The binder covers a largely helical surface of FtsE, the ATP-binding cell division protein from Pseudomonadota. Several leucines lie together on this face, with histidines nearby, and beside them runs a more polar helix bearing arginines and an aspartate.

The target sequence is: MINFNHVAFKYRKTDGSADIEAVKDINLNIEEGSFHFLSGPSGAGKTTLFRMMYGDLLPTVGSVTLFNKNVSRLSRDEIAHTRRRMGIVFQDFRLLEHLNVRENVSLPLSLHGKLTFEQEKCVDEILDWVGLGDKLDKHPSFLSGGEKQRVSIARAVVNRPRLLVADEPTGNVDAAMGQRIMHLFTELNKHGTTVVVATHDKDLVNSFPYPCIYLKDGRIVAENLKDVDPAQTPNTPKTDSTGKVA

The starting design, a minibinder of 72 residues, is: MSKEKRLVENILKKLGYSLDDFSDKQIKVFEDALVFMMEKYPEDFEGLDEDEIVRKNGSDLYYYVNDILILR

Folding the sequences together gives this model.
């Protein structure tokens, strides 16, 4: 699904000072149908890796493959088409202010015209799952940060994407709602969706049986051993032959 | 009618859609996406008249909506 092969990325500075190397020699394989956490301290490079996973950044060195295609060889239109197969949860929500809750969540389904009755029912069911069944006609300016986050999650999952990448999807909600959101992601994964959740919340990571990729100072420094066979343990942070990262 | 709305409507017609397939709010989303793409990638639109913009971007409008969410 997603492959990083010797990936590095530098943010170029225009003032002549040294470039900032946000990630360094990343080797990572995310198999189709897998579920992974991406964790680490603030500034570790999580957001940089995340932006590469949805084709916003291209690697400075190495290669990133999405859906078996090298993203550096894709046109802008081909990258945009690839993103159509994805659900993305942004840390800053990115809701459209002129659309109400229902319309924001419907957006991935409405790109081809008016929704069918079945699609409208699906939107309402997902919004009810995230506890927003009574807020369908509200605009984003009337929502709390936690409510905006839940709208963003509902939008990301409504079209049942092949790949869901979520940046801190529980960062603005209480523990009970965080569990409901993770349950929604677990149900999508059971039905074949590949899931990557970036989080710094160790309690969240420990609450679920999914492998965790730990990032520090732009490098993968540990992988959760839950799915890694110790007899086949890599010398560096690499995925095993199954593509699952522990 | 704004230039952006006219461009969006012509692109949707080129793609085989009826304008009745979309609400005014959906059309506005496409307009905002097109404006964003013109600001983000001015080299792709510079020097083109409306007919050229429609021809060049006719298959891309659907994808621009995802980009307004991603590339902000």
């Amino acid at each position: 699904m997603i492959n990083f092969n010797h990936v590095a990325f530098k943010y170029r500075k225009t003032d002549g000072s040294a470039d900032i190397e946000a990630v360094k020699d990343i080797n990572l394989n995310i198999e189709e149908g897998s579920f992974h956490f991406l964790s680490g301290p603030s500034g570790a490079g999580k957001t940089t890796l995340f932006r590469m996973m949805y084709g916003d950044l291209l690697p400075t060195v190495g290669s990133v493959t999405l859906f078996n295609k090298n993203v550096s060889r894709l046109s802008r239109d081909e990258i945009a088409h690839t993103r159509r197969r994805m659900g993305i949860v942004f840390q800053d929500f990115r809701l459209l202010e002129h659309l109400n809750v229902r319309e924001n969540v419907s957006l991935p389904l409405s790109l081809h015209g008016k929704l069918t009755f079945e699609q409208e029912k699906c939107v309402d069911e997902i919004l009810d799952w995230v506890g927003l069944g009574d807020k369908l006609d509200k605009h984003p300016s009337f929502l709390s940060g936690g409510e905006k986050q839940r709208v963003s999650i509902a939008r990301a999952v409504v079209n049942r994407p092949r790949l869901l990448v979520a940046d801190e999807p529980t960062g603005n909600v209480d523990a009970a709602m965080g569990q409901r959101i993770m349950h929604l992601f677990t149900e999508l994964n059971k039905h074949g969706t590949t899931v990557v959740v970036a989080t710094h919340d160790k309690d969240l990571v420990n609450s679920f049986p999914y492998p965790c990729i730990y990032l520090k100072d732009g490098r993968i420094v540990a992988e959760n051993l839950k799915d890694v066979d110790p007899a086949q343990t890599p010398n560096t942070p690499k995925t095993d032959s199954t593509g699952k990262v522990a | 009618m704004s230039k952006e709305k006219r461009l969006v409507e012509n692109i949707l017609k080129k793609l085989g859609y009826s304008l009745d397939d979309f609400s005014d709010k959906q059309i506005k989303v496409f307009e905002d996406a097109l404006v964003f793409m013109m600001e983000k990638y001015p080299e792709d639109f510079e020097g083109l008249d409306e007919d050229e913009i429609v021809r060049k971007n006719g298959s891309d409008l659907y994808y621009y909506v995802n980009d307004i969410l991603i590339l902000r």

The binder meets FtsE through its second and third helices and the adjoining loops. Each step makes one or two mutations in the best design so far, which we call the reference, and compares the variant with it. All structures and binding effects here come from computation rather than measurement.

We begin with V29Y and F30W, neighbors on helix 2, and the predicted verdict is detrimental. In the reference, binder Val29 rests against target Leu96, Leu99 and Leu107, while binder Phe30 lies on target Leu111. With both enlarged, the binder cannot be placed reliably. Crowding is a plausible cause, though we cannot say which ring is responsible. The starting design remains the reference.

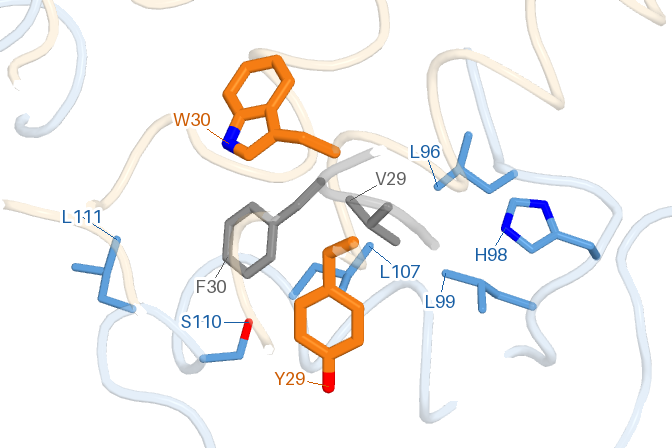
V29Y and F30W near target Leu96, Leu99, Leu107 and Leu111, with old side chains in gray, new ones in orange and target residues in blue. Only one of the repeated predictions is pictured each time, with dashes for its possible hydrogen bonds; the description keeps to bonds found in a majority of the models.

The next step pairs F22S with R72Y, and this variant is predicted to bind less strongly than the reference. Binder Phe22 normally covers target His112 and Gly113, and the binder's terminal Arg72 leans on target Arg94. Serine offers much less surface than phenylalanine, and tyrosine removes a positive charge, but without a dependable model of the complex either explanation is conjecture. Neither mutation is kept.

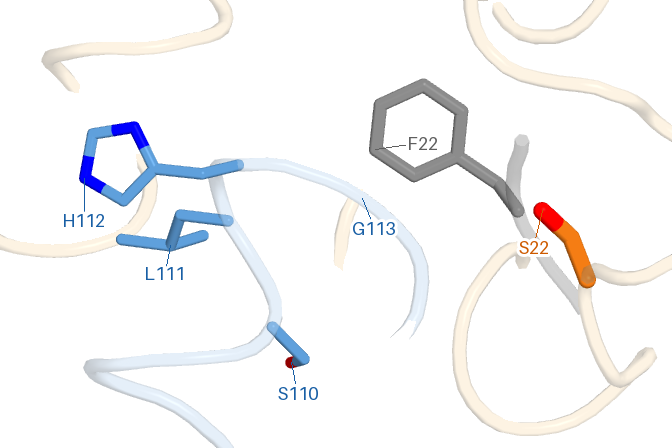
F22S beside target Ser110, Leu111, His112 and Gly113.

After I70Y, on helix 3, the computed affinity is about the same. Binder Ile70 sits among target Tyr54, Asp56, Arg83, Ile88 and Phe90 and makes a backbone hydrogen bond to target Arg94. Tyrosine preserves all of this except the contact with Asp56. The site apparently accepts a larger side chain without rewarding it, so isoleucine stays.

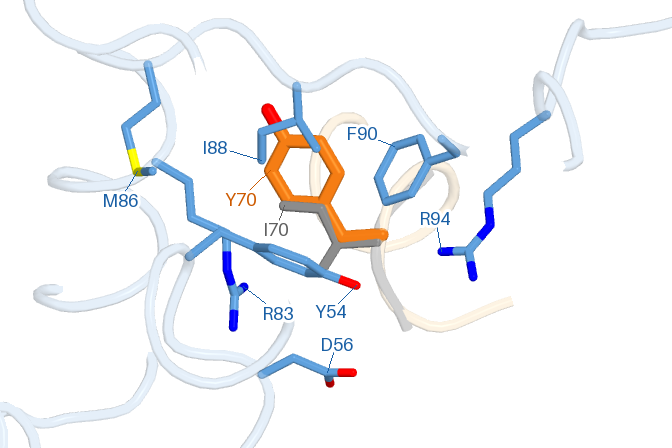
I70Y among target Tyr54, Asp56, Arg83, Ile88, Phe90 and Arg94.

Relative to the reference, I68Y is predicted to favor complex formation strongly. Binder Ile68 has no consistent partner on FtsE, whereas tyrosine lies against target Leu96, probably because the longer aromatic side chain spans a gap that isoleucine cannot. Contacts also appear elsewhere: binder Lys25 gains packing and a backbone hydrogen bond with target His98, and binder Glu43 forms a salt bridge with target Arg76. One mutation may thus help seat the whole interface. This variant becomes the reference.

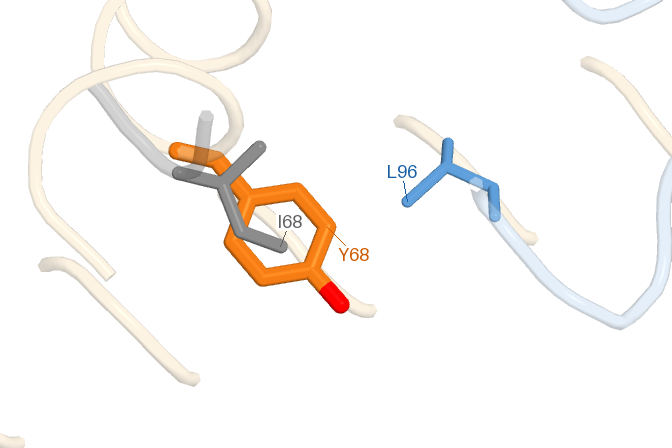
I68Y next to target Leu96.

For V29F, the computed verdict is severely detrimental. The valine's fit against target Leu96, Leu99 and Leu107 gives way to a complex with no well-defined arrangement. Because this mutation comes alone, we can assign the loss to binder position 29. Phenylalanine is amply hydrophobic, so its size or shape is the likely problem, and we keep valine.

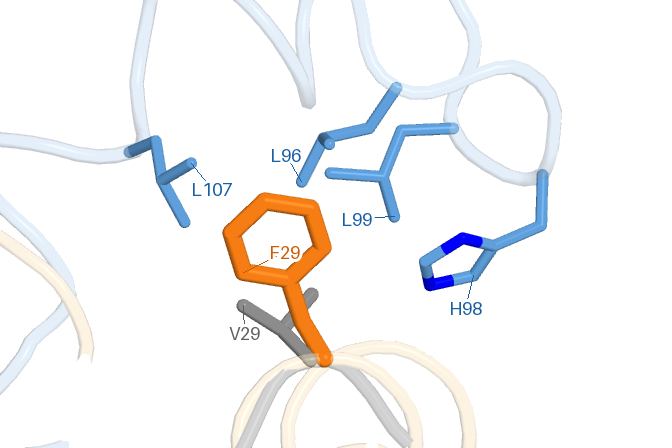
V29F near target Leu96, His98, Leu99 and Leu107, with the variant laid onto the earlier design's pose.

The variant carrying N57R and Y62K is expected to bind more strongly than the reference. Binder position 57 makes no lasting contact before or after. Binder Tyr62 touches target Arg84, Leu111 and His112; lysine leaves Arg84, retains the other two and hydrogen-bonds to His112. Lysine can serve both purposes, since its hydrocarbon stem packs while its amine donates a hydrogen bond. The contacts point toward position 62, but the pair is not separated, and both mutations enter the reference.

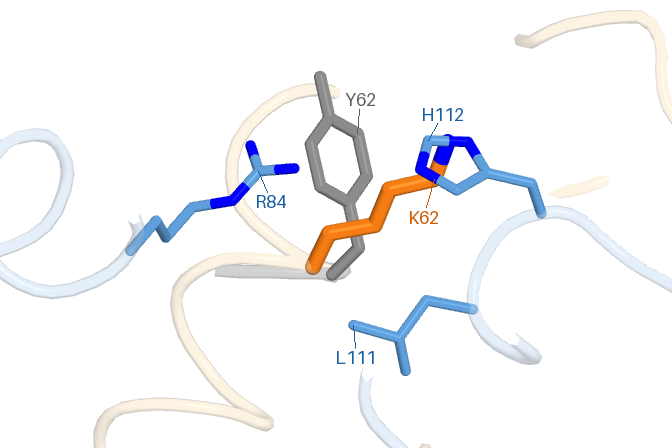
Y62K beside target Arg84, Leu111 and His112.

After D60L, the modelled affinity is essentially unchanged. Binder Asp60 lies close to target Asp77, one negative charge beside another, and leucine replaces that encounter with simple packing. Meanwhile, the backbone hydrogen bond between binder Asp21 and target Lys114 disappears. The effects may cancel, or the repulsion may cost little in the first place. The reference stands.

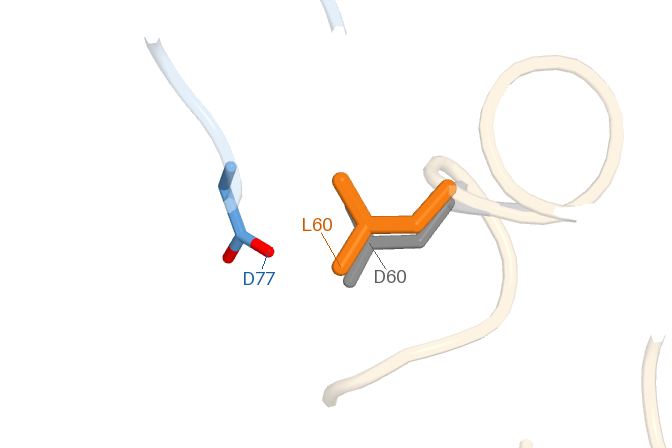
D60L next to target Asp77.

Compared with the reference, F22I with K25V is predicted to disfavor complex formation. Binder Ile22 still meets target His112 but no longer Gly113. Binder Val25 retains only target Leu99, giving up the lysine's contacts with target His98 and its salt bridge to target Glu103. Binder Val29 and Val65 also lose target Leu107, and binder Asp21 loses its backbone bond. The smaller, branched side chains seem to loosen this region, and neither is adopted.

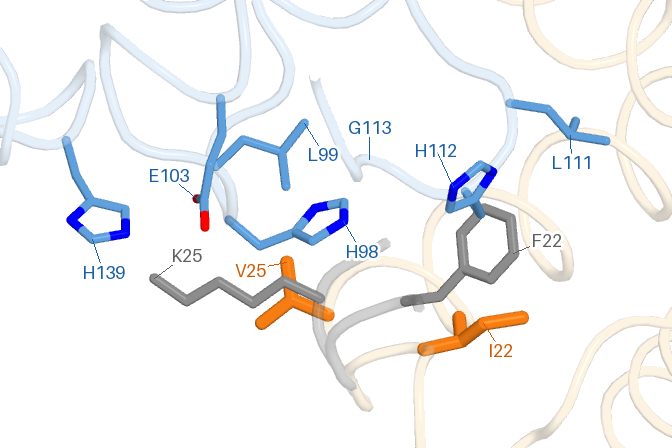
K25V and F22I near target His98, Leu99, Glu103, His112 and Gly113.

Taking D60Y and Y63D together, the predicted verdict is beneficial. Binder Tyr60 rests on target Asp77, removing the like-charge pairing. Binder Asp63 keeps the former tyrosine's contacts with target Ala80, His81 and Arg84, trading a hydrogen bond to His81 for a salt bridge with Arg84. Binder Arg57 now pairs with target Asp77, and binder Asn66 hydrogen-bonds to the backbone of target Arg83, although binder Asp44 comes near the like charge of Asp77. Better overall charge matching is a reasonable reading, since merely removing the acid with D60L brought no predicted gain. Both mutations are carried forward.

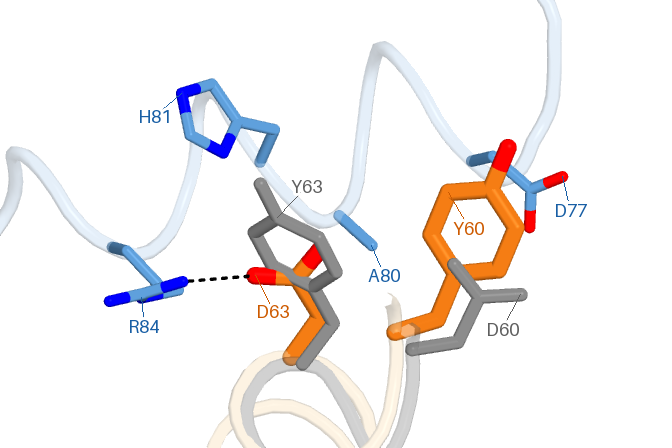
Y63D and D60Y alongside target Asp77, Ala80, His81 and Arg84.

With D21I and D63S, the design is expected to bind far less strongly than the reference. Binder Asp21 had joined target Lys114 backbone to backbone, and binder Asp63 had paired with target Arg84; the variant has no trustworthy placement. Serine cannot form that salt bridge, and isoleucine might reshape the loop around position 21, because even a backbone contact can depend on the side chain. Both mutations are set aside.

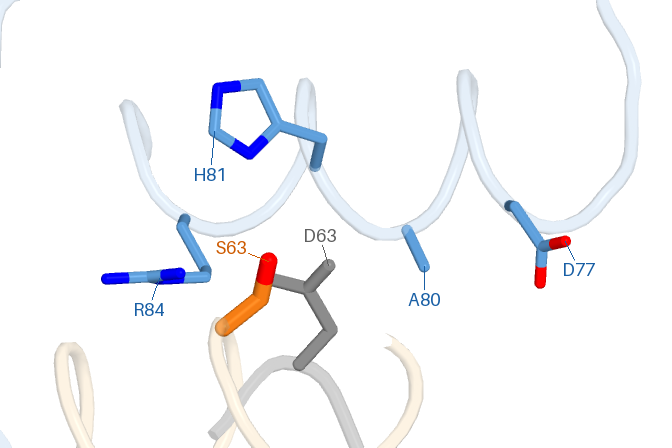
D63S near target Asp77, Ala80, His81 and Arg84, with the variant superimposed on the earlier design's pose.

After K25F and D63K, the computed affinity is much lower. The salt bridges to target Glu103 and Arg84 are both gone, and the binder sits differently. Its Phe25 now lies on target His112 and Gly113, while its Lys63 only grazes target Asp92 and Arg94. In the old arrangement, that lysine would face a positive arginine, which may help drive the shift. We retain the reference.

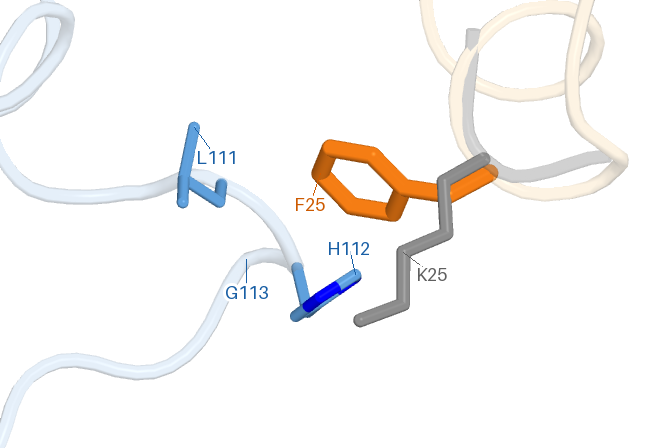
K25F near target Leu111, His112 and Gly113, with the old binder laid onto the new pose.

Relative to the reference, Y41Q is predicted to disfavor complex formation sharply. Binder Tyr41, in a loop, lies against target Arg76, and with glutamine the binder's position becomes uncertain. An aromatic ring gives arginine a broad, flat surface that a flexible amide presumably cannot replace. Tyrosine stays.

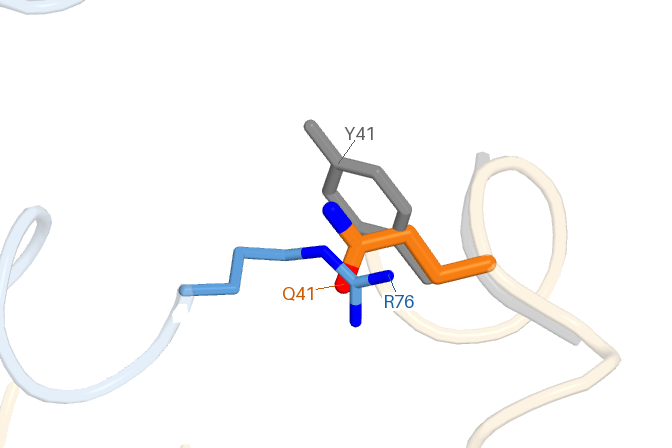
Y41Q beside target Arg76, with the variant overlaid on the earlier design's pose.

For Q26T, the modelled verdict is inconsequential. Binder Gln26 hydrogen-bonds to target Ser110, which the shorter threonine scarcely reaches. Packing shifts elsewhere, with binder Phe22 gaining target Leu111 and binder Val65 losing target Leu107, for example. The hydrogen bond appears dispensable, perhaps because water can satisfy the same groups. The reference is unchanged.

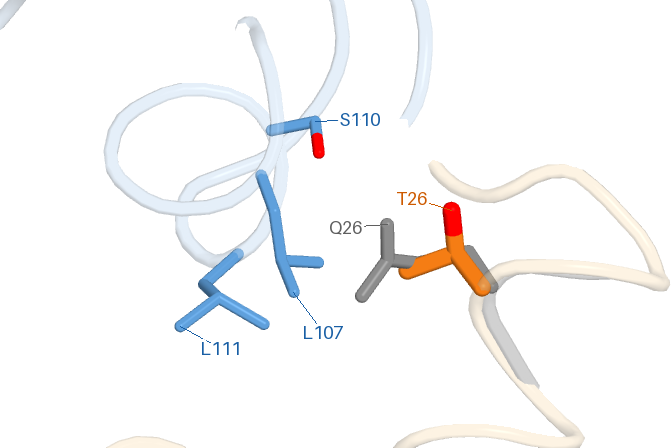
Q26T near target Leu107, Ser110 and Leu111.

The Y68V variant is predicted to bind much more weakly than the reference. Where binder Tyr68 lies against target Leu96, valine only brushes it, and the binder adopts another orientation. Together with the isoleucine comparison, this suggests that hydrophobic character is insufficient here and that the side chain needs reach. We keep tyrosine.

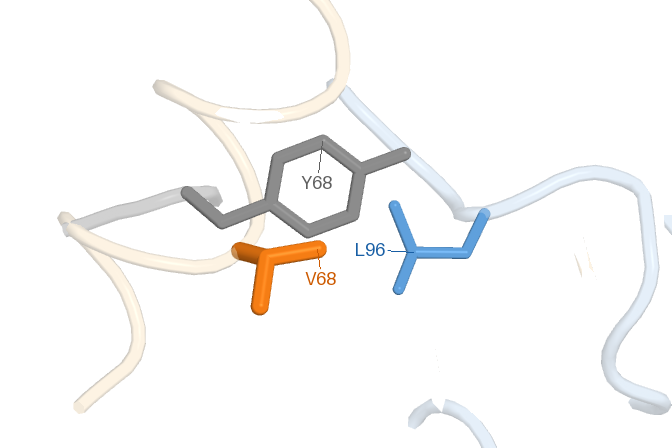
Y68V next to target Leu96.

After K25N and V29N, the expected affinity is far lower. The binder shifts, losing its lysine's salt bridge to target Glu103 and its valine's contacts with the target leucines. Binder Asn25 makes only glancing contact with target Gly113, and binder Asn29 hydrogen-bonds to target His98. A polar amide probably suits the leucine patch poorly, although the two losses cannot be separated. Neither mutation is retained.

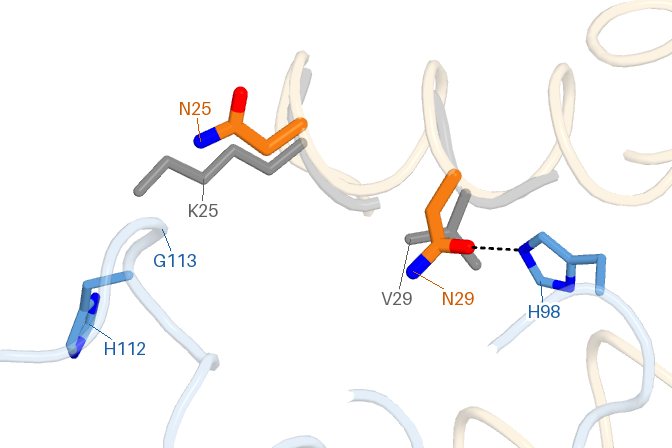
K25N and V29N near target His98, His112 and Gly113, with the old binder superimposed on the new pose.

Against the reference, Q26V with Y41W is predicted to leave complex formation about the same. Binder Val26 gives up the hydrogen bond and lightly touches target Ser110 and Leu111, while binder Trp41 rests on target Arg76 as tyrosine does. Some packing is gained elsewhere and some lost. The result fits a tolerant position 26 and a preference for a ring at 41, though opposing effects could be cancelling. The reference holds.

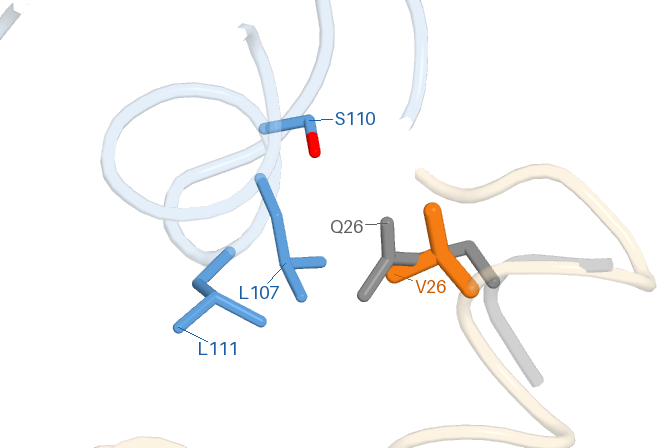
Q26V beside target Leu107, Ser110 and Leu111.

The best design of the series carries N57R, D60Y, Y62K, Y63D and I68Y, all on helix 3. It is predicted to bind far better than the start, and its interface is modelled with confidence.

Its sequence is: MSKEKRLVENILKKLGYSLDDFSDKQIKVFEDALVFMMEKYPEDFEGLDEDEIVRKRGSYLKDYVNDYLILR

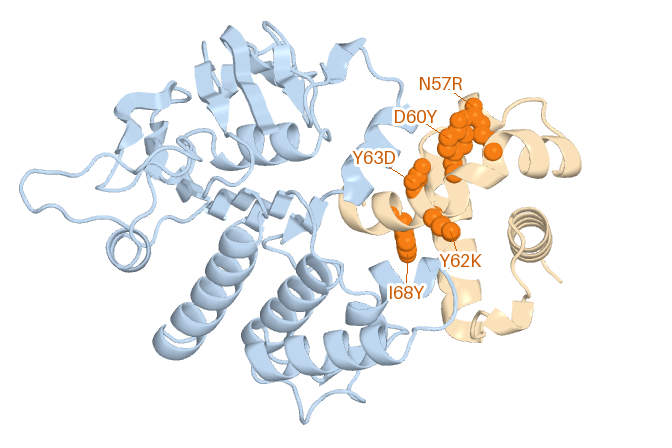
The whole final complex, with the target in pale blue, the binder in pale orange and the side chains that differ from the start as orange spheres.

What, then, does FtsE want from a binder? At the leucine patch, the predictions favor side chains of well-matched size: a compact valine at binder position 29 and a tyrosine at 68 that reaches target Leu96. They also favor an aromatic ring at binder position 41, against target Arg76. These preferences have the firmest support, because single mutations test them. Binder Phe30, Val65, Leu69 and Ile70 supply further nonpolar packing in the model, with tyrosine also tolerated at 70.

Around this core, the predictions favor complementary polar groups, though the evidence comes from paired mutations. Binder Lys25 faces target Glu103, binder Asp63 faces target Arg84, binder Arg57 and Tyr60 meet target Asp77, and binder Lys62 bonds to target His112. The binder's loop residues Asp21 and Phe22 seem worth preserving, while its position 26 allows some freedom. The changes to avoid, by these predictions, are a bulky ring or probably a polar group at 29, a short branched side chain at 68, loss of the ring at 41, and removal or reversal of the charges at 25 and 63.